# Fitting a minibinder to the strands of LptA

LptA is a protein of the bacterial lipopolysaccharide export system. The target here comes from Paracoccaceae, and its sequence may cover just one domain.

Target sequence: MTRLGLLPLILWLALGQAALAQSSGFGNAQDVKQPVEVTADQLQVDQRTGLAVFTGNVLIGQGGMRLSADKVTVTYAQGSAQRISALKAEGNVTLSSGSDAAEARTADYNVERGTVILTGDVLLTQGANVLAGQTVTVDLATGTAQAQGRVRSVLQPESQ

The site consists of β-strands and their connecting loops. A 64-residue minibinder pairs its own strand with LptA's and lays two helices against the neighboring surface.

Starting binder: QRNLGDAAIVRVNVDPNDRGSDEYLEALIEGAMEAVRLNGAKPLTEDEARRRIKRIVDFWRAQQ

Predicted starting complex, target first:
């Protein structure tokens, strides 16, 4: 039994932590598990629904995911006083995670499922790809973006 | 029976390691205009595309 085996393990763990800091894009399973934080200029309770309504420069954070909008309405999980189940974002909606980002008129974020439905003149950038559509669903855990309806694409031939 | 496209995707010719450059921004602007044109939606002017792409890029840059 030698003490040399412990030294390589300690060094490997330090390098592993540095490598994990390179996460990029929408597909981040850890982000969807993080708390949802909301910052806004105003908070009001909608008298008709009793829901929390945030207005003015609304910023939502969850891990590395960020969403901004003019207005966000929060829905809590049934039977839970503290757990957010969904958000509806309206007005100049911007969504990002790492270097992936999108803009839309509205977004419906199902926090429990980790999915965002972007609606209205959607524009999404992922690296060198630009996606435009009326409705786009982003899975924040897997990074899959799925456009609703008929999709057209221009595929560039391989470099000659 | 006109069938307008519901979505379009365009790949622009950029270095993905150069996402902070003006060239990357300009390529995305051109890509957005082409994607919207292929989608069959109301075309974006260059000014509209620049504003929308700049908003997207500035937002994720601010979160770095």
């Amino acid at each position: 039994m030698t003490r040399l085996g412990l030294l390589p393990l300690i060094l490997w763990l330090a390098l592993g932590q540095a490598a994990l800091a390179q996460s990029s894009g929408f597909g981040n399973a850890q982000d969807v598990k993080q708390p949802v934080e909301v910052t806004a200029d105003q908070l009001q309770v909608d008298q008709r629904t009793g829901l929390a309504v945030f207005t003015g420069n609304v910023l939502i954070g969850q891990g590395g995911m960020r969403l901004s909008a003019d207005k966000v309405t929060v829905t809590y999980a049934q039977g839970s006083a503290q757990r957010i189940s969904a958000l509806k974002a309206e007005g100049n909606v911007t969504l990002s995670s790492g270097s992936d980002a999108a803009e839309a008129r509205t977004a419906d974020y199902n926090v429990e499922r980790g999915t965002v439905i972007l609606t209205g003149d959607v524009l999404l950038t992922q690296g060198a790809n630009v996606l435009a559509g009326q409705t786009v669903t982003v899975d924040l855990a897997t990074g899959t973006a799925q456009a609703q309806g008929r999709v057209r694409s221009v595929l560039q031939p391989e470099s000659q | 029976q006109r069938n307008l496209g519901d979505a379009a995707i365009v790949r622009v010719n950029v270095d993905p390691n150069d996402r902070g450059s003006d060239e990357y921004l300009e390529a995305l602007i051109e890509g957005a205009m082409e994607a919207v044109r292929l989608n069959g939606a109301k075309p974006l002017t260059e000014d509209e595309a620049r504003r929308r792409i700049k908003r997207i890029v500035d937002f994720w840059r601010a979160q770095q």

All structures and binding outcomes here are computed, not measured. Each mutant is built on the current lead, the best design so far, and compared with it.

## The strand and its surroundings

Ile9→Leu alters a binder strand residue that rests against LptA's Asn129 and Ser153. The predicted affinity hardly moves, and the starting design stays. Leucine touches LptA's Asn129 and Leu131 and adds backbone hydrogen bonds, while binder Gln64 loses one, so the changes may cancel.

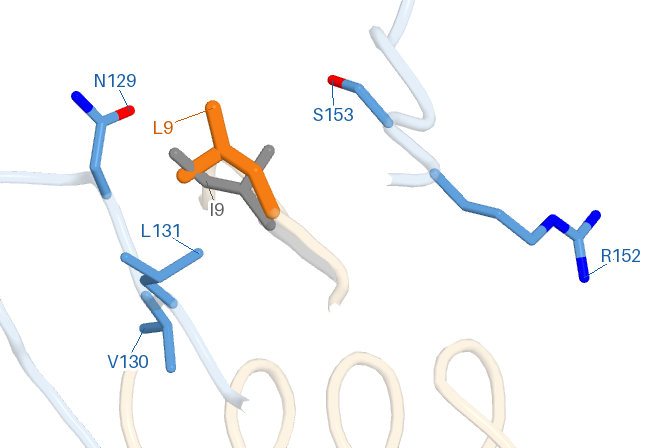
Ile9→Leu beside LptA's Asn129, Leu131 and Ser153, with the old side chain gray, the new one orange and target residues blue. The close-ups each come from a single predicted structure, whose polar contacts are dashed; some don't hold up in repeat predictions, and the text doesn't count them.

Ala7→Ser/Ile9→Glu/Ala32→Met/Gln63→Pro changes two strand residues paired with LptA's Arg152, plus helix residues touching its Leu123 and Arg66. According to the structural model, the set greatly decreases binding and is dropped. The binder cannot be placed reliably. A charge at a packed position or a helix-breaking proline could be responsible, but neither is isolated.

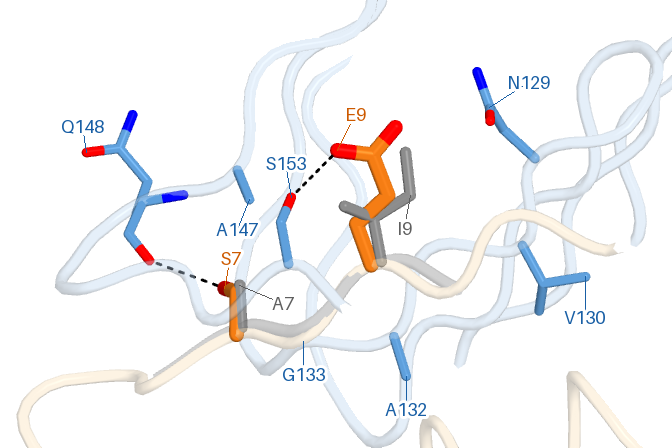
Ile9→Glu and Ala7→Ser near LptA's Asn129, Ala132 and Ser153.

In Asp6→Tyr/Ala7→Tyr/Ala8→Trp/Val36→Phe, the first three original residues bond to LptA's backbone, and Val36 grazes its Ala132. This mutant is predicted to bind far less tightly than the current lead. Tyr7 and Phe36 gain packing, but Tyr6 loses the bond to LptA's Arg150, and contacts vanish elsewhere. Together, four aromatics probably crowd the interface.

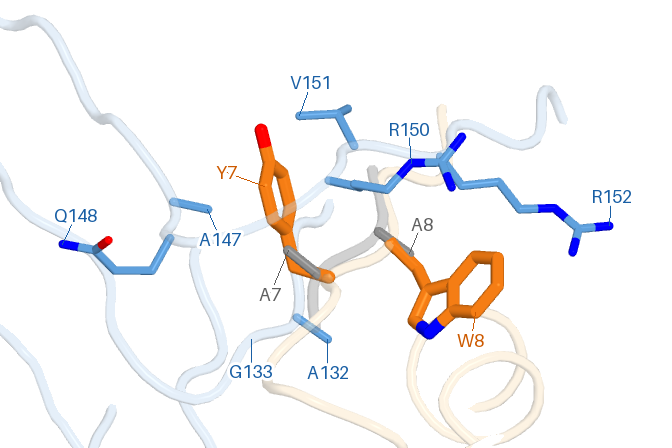
Ala7→Tyr and Ala8→Trp near LptA's Ala132, Val151 and Arg152.

Asn39→Ala trims a first-helix residue that brushes LptA's Ala132 and Gly133. The resulting binder is expected to bind more avidly and becomes the current lead. Alanine only skims the target's Ala132, so new contacts do not explain the gain. Removing a polar amide with no bonding partner may help.

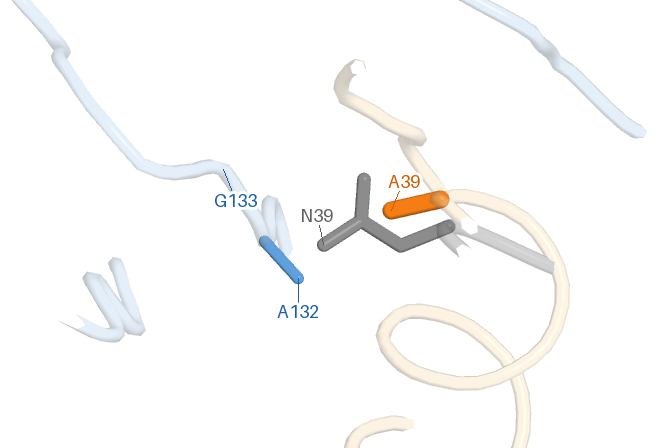
Asn39→Ala beside LptA's Ala132 and Gly133.

Asp6→Leu replaces a loop residue that now makes only glancing contacts, including LptA's Gly149 and Arg150. In this model, it appears to leave the binder worse at binding. Leucine settles against that arginine, but perhaps cannot make up for losing a negative charge near it.

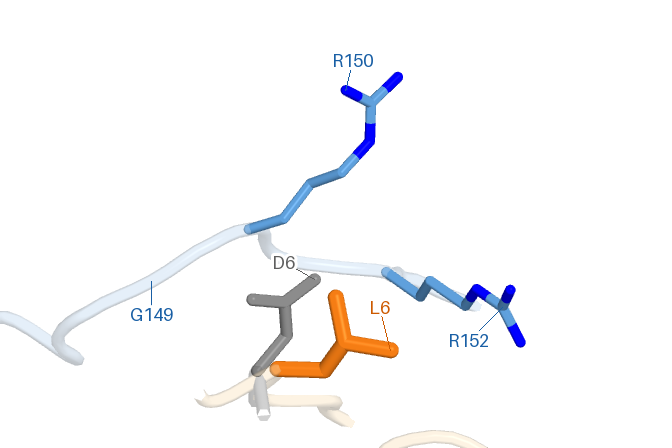
Asp6→Leu near LptA's Gly149, Arg150 and Arg152.

Ile9→Leu returns on the Ala39 background, where isoleucine still meets LptA's Asn129 and Ser153. The computed verdict is neutral, and the lead stands. Leucine again shifts its packing from the target's Ser153 to Leu131, apparently an even trade.

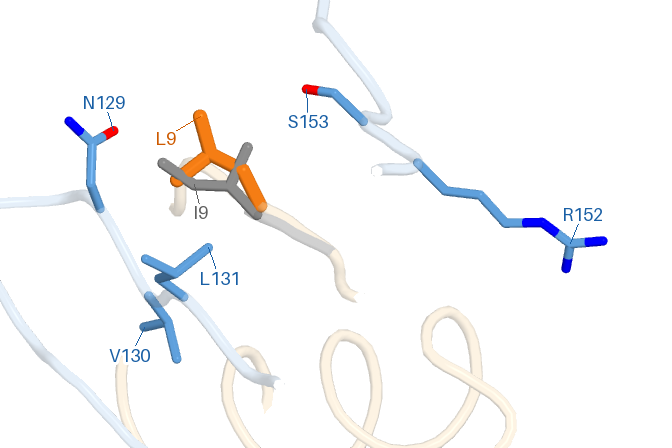
Ile9→Leu among LptA's Asn129, Leu131 and Arg152.

Ile9→Leu/Asn17→Lys/Arg19→Lys/Met33→Gln combines that substitution with three others. Loop residue Arg19 touches LptA's Ser99, while Asn17 in the same loop and Met33 in the first helix have no lasting target contact. Predicted affinity moves upward, and all four are carried forward. Leu9 adds backbone bonds to LptA's Ser153 and Val154, Lys19 bonds to its Ser99, and Ala39 settles onto its Ala132. Leu9 alone is neutral, so the gain presumably involves its companions.

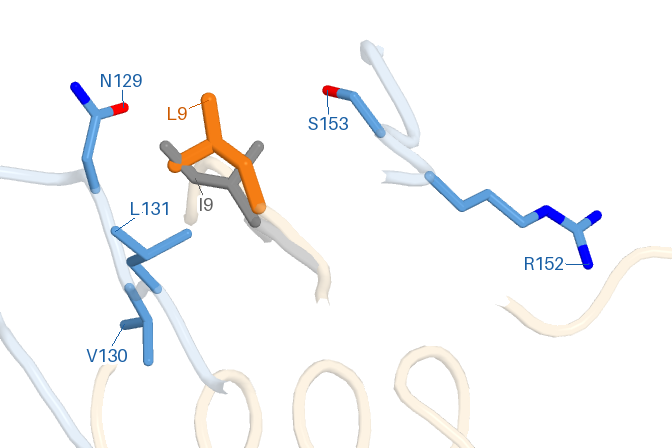
Ile9→Leu with LptA's Asn129, Leu131 and Ser153.

Ala7→Met enlarges a strand residue whose backbone pairs with LptA's Arg150 and Arg152. According to the model, this decreases binding. Methionine reaches the target's Leu131, Val136 and Val151, among others, but the Arg150 pairing disappears. Strand geometry seems to matter more here than extra hydrophobic contact.

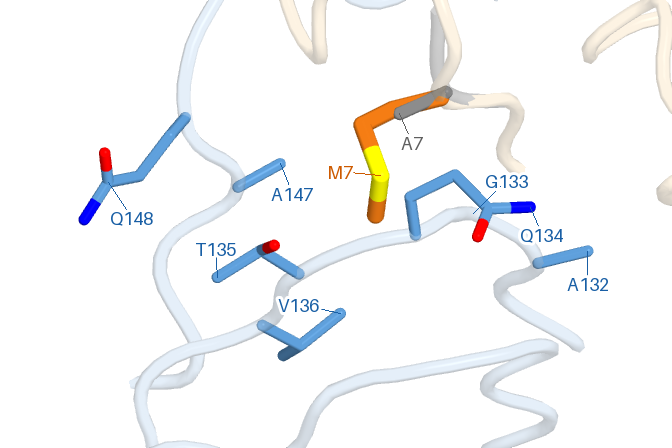
Ala7→Met near LptA's Ala132, Val136 and Ala147.

## The first helix and the loops

Gly31→Leu adds a side chain where the first helix just grazes LptA's Val130. Taken alone, it is predicted to bind far less tightly than the current lead. Leucine presses on that valine and may prevent the helix from seating closely.

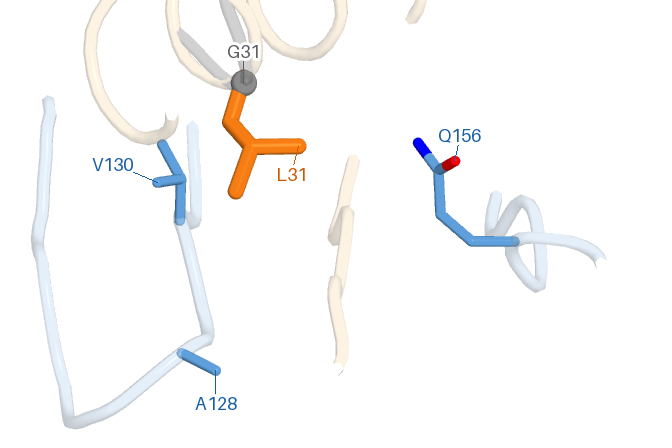
Gly31→Leu beside LptA's Ala128, Val130 and Gln156.

Gly20→Tyr changes a loop position with no persistent target contact. This binder is expected to bind more avidly, and it becomes the current lead. Tyrosine finds no steady partner on LptA either, leaving the gain unexplained by contacts. Replacing flexible glycine might stiffen the loop.

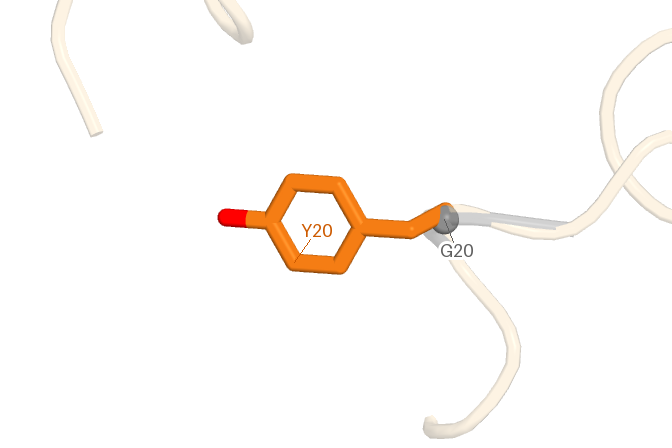
Gly20→Tyr, with no target residue close enough to be drawn.

Gly5→Gln alters the loop before the strand, where glycine lightly touches LptA's Arg150 and Arg152. The modeled binder appears no better or worse at binding, so glycine stays. A new backbone bond to the target's Gly149 may be offset by the lost bond between binder Asp6 and target Arg150.

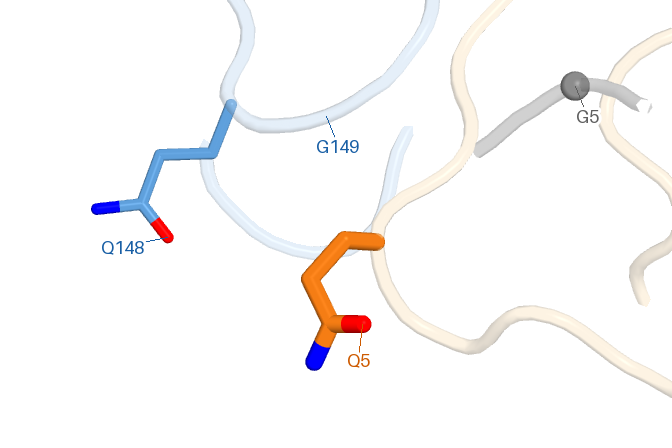
Gly5→Gln near LptA's Gln148 and Gly149, with the old binder laid onto the new pose.

Asn13→Leu replaces a loop residue after the strand that has no stable hold on LptA. The computed binding verdict is unfavorable. Leucine merely brushes the target's Gln156, which explains little. Asparagine may suit the loop's shape better.

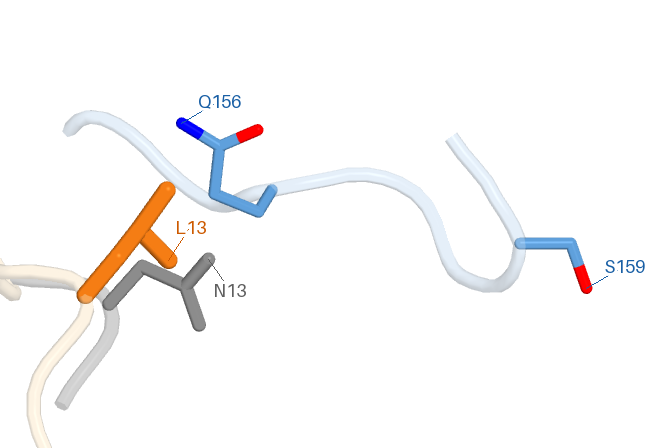
Asn13→Leu near LptA's Gln156 and Ser159.

## The helical face and the adjoining strand

Trp60→His changes a second-helix residue that lies against LptA's Ser99 and bonds to its backbone. Under this substitution, predicted affinity moves downward. Histidine bonds to the target's Gly98 instead, while binder Pro16, Lys19 and Leu28 lose their packing on LptA. The larger ring may help position those residues.

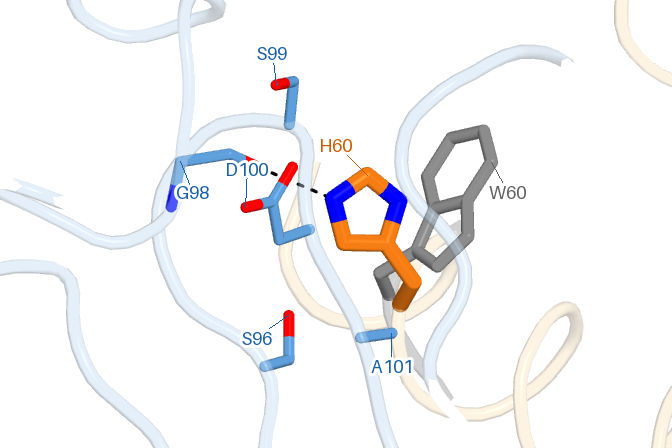
Trp60→His beside LptA's Gly98, Ser99 and Ala101.

Gly5→Thr revisits the glycine skimming LptA's Arg150 and Arg152. According to the model, binding is essentially unaffected, and the lead is unchanged. Threonine leans on the target's Arg152, but contacts from this loop position seem to count for little.

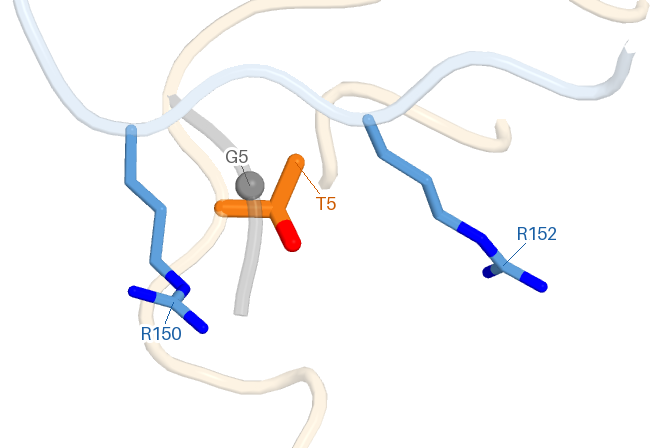
Gly5→Thr near LptA's Arg150 and Arg152.

Phe59→Tyr adds a hydroxyl to a second-helix ring nestled among LptA's Leu59, Arg66, Leu67, Ser68, Thr94, Leu95 and Ser96. This mutant is predicted to bind far less tightly than the current lead. Of those partners, tyrosine keeps only Thr94 and Ser96. The pocket probably lacks room for the hydroxyl, which is also costly to bury without a hydrogen bond.

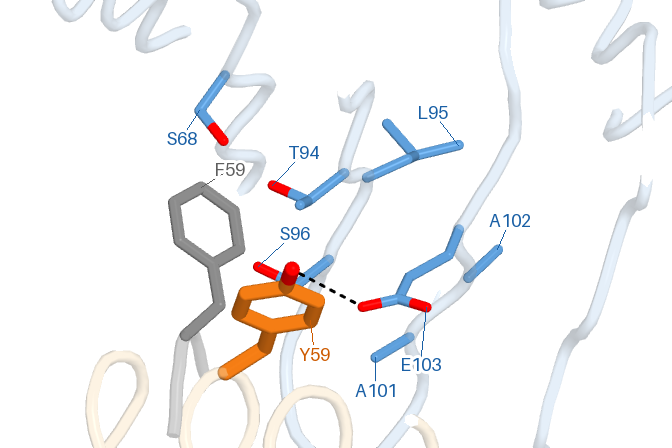
Phe59→Tyr among LptA's Ser68, Thr94 and Ser96.

Leu38→Ala shortens a first-helix residue resting on LptA's Val154. The binder is expected to bind about as avidly as the current lead, which stays. Alanine scarcely reaches that valine, suggesting the contact is dispensable.

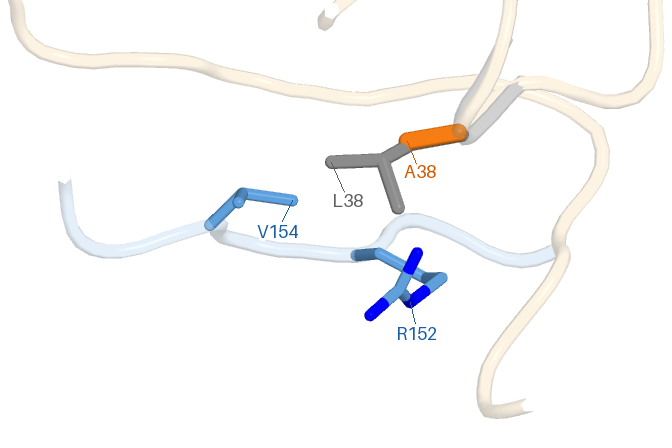
Leu38→Ala beside LptA's Arg152 and Val154.

Gly31→Lys puts a long, charged side chain where glycine grazes LptA's Val130. In this model, it leaves the binder worse at binding. Lysine lies against the valine as leucine does. Both probably crowd it, with lysine's flexibility perhaps softening the penalty.

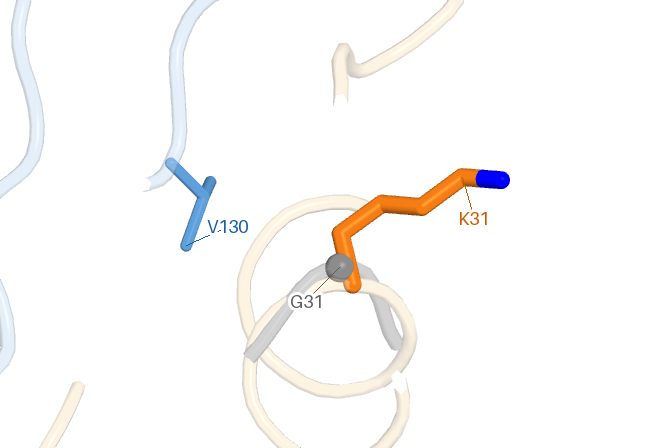
Gly31→Lys beside LptA's Val130.

Ile53→Gly removes a second-helix side chain that sits on LptA's Leu123. The predicted verdict is strongly unfavorable. That contact disappears, and binder Tyr24, Ala39 and Ile56 lose packing, although hydrogen bonds form elsewhere. Glycine likely leaves a hydrophobic cavity and loosens the helix.

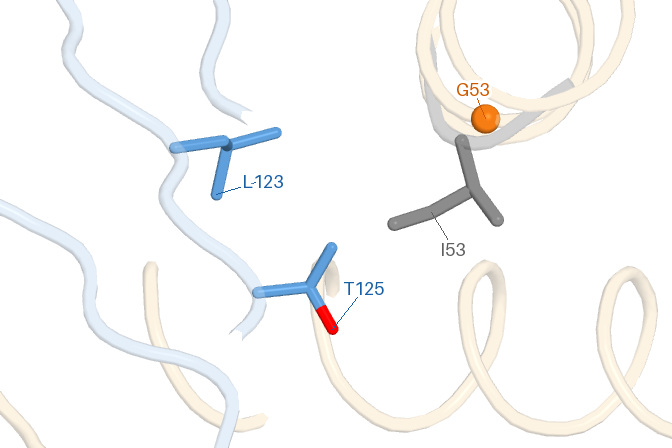
Ile53→Gly near LptA's Leu123 and Thr125.

Val10→Thr alters a strand residue whose backbone pairs with LptA's Val130. Predicted affinity holds about level, and valine stays. Threonine preserves the pairing, probably because its similarly branched shape also suits a strand.

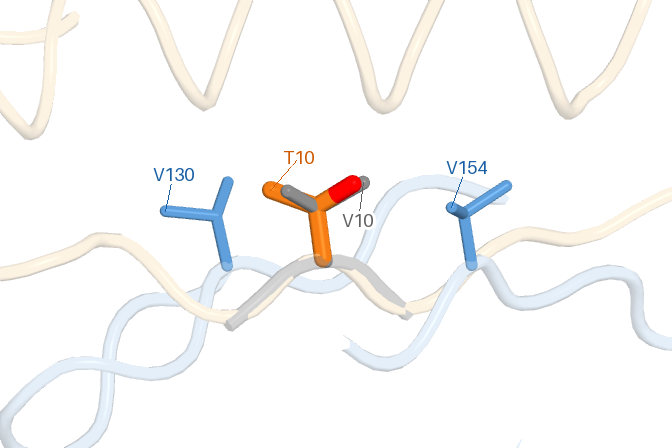
Val10→Thr beside LptA's Val130 and Val154.

## The whole interface

The best design carries Ile9→Leu/Asn17→Lys/Arg19→Lys/Gly20→Tyr/Met33→Gln/Asn39→Ala. It is predicted to bind far better than the starting binder, with a confidently modeled interface.

Final binder: QRNLGDAALVRVNVDPKDKYSDEYLEALIEGAQEAVRLAGAKPLTEDEARRRIKRIVDFWRAQQ

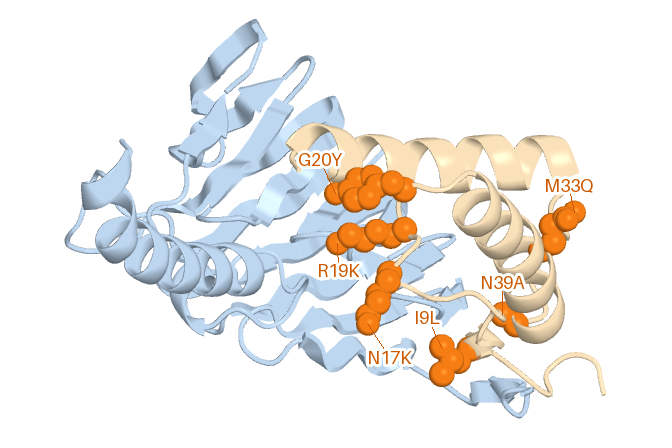
The final complex, with LptA pale blue, the binder pale orange and side chains that differ from the start as orange spheres.

The predictions favor a binder whose residues 6 to 12 form a ladder of backbone bonds with LptA's segments 128 to 132 and 150 to 154. They prefer aspartate to leucine at binder position 6 and a small alanine at 7, while accepting isoleucine or leucine at 9 and valine or threonine at 10.

On the helices, they favor phenylalanine at 59, tryptophan at 60 and hydrophobic Ile53, which joins Ala32 and Ile56 around LptA's Leu123. Binder Arg52 and Arg55 form salt bridges with the target's Glu103, though neither is varied here. Small residues suit binder positions 31 and 39, and the loop fares better with Asn13 and Tyr20 despite their lack of steady target contacts.

The models argue against bulk at binder positions 7 and 31, a hydroxyl on the ring at 59, and glycine at 53. Above all, they favor preserving the close fit of strand and helices, since a larger side chain can touch more of LptA and still lower the predicted affinity.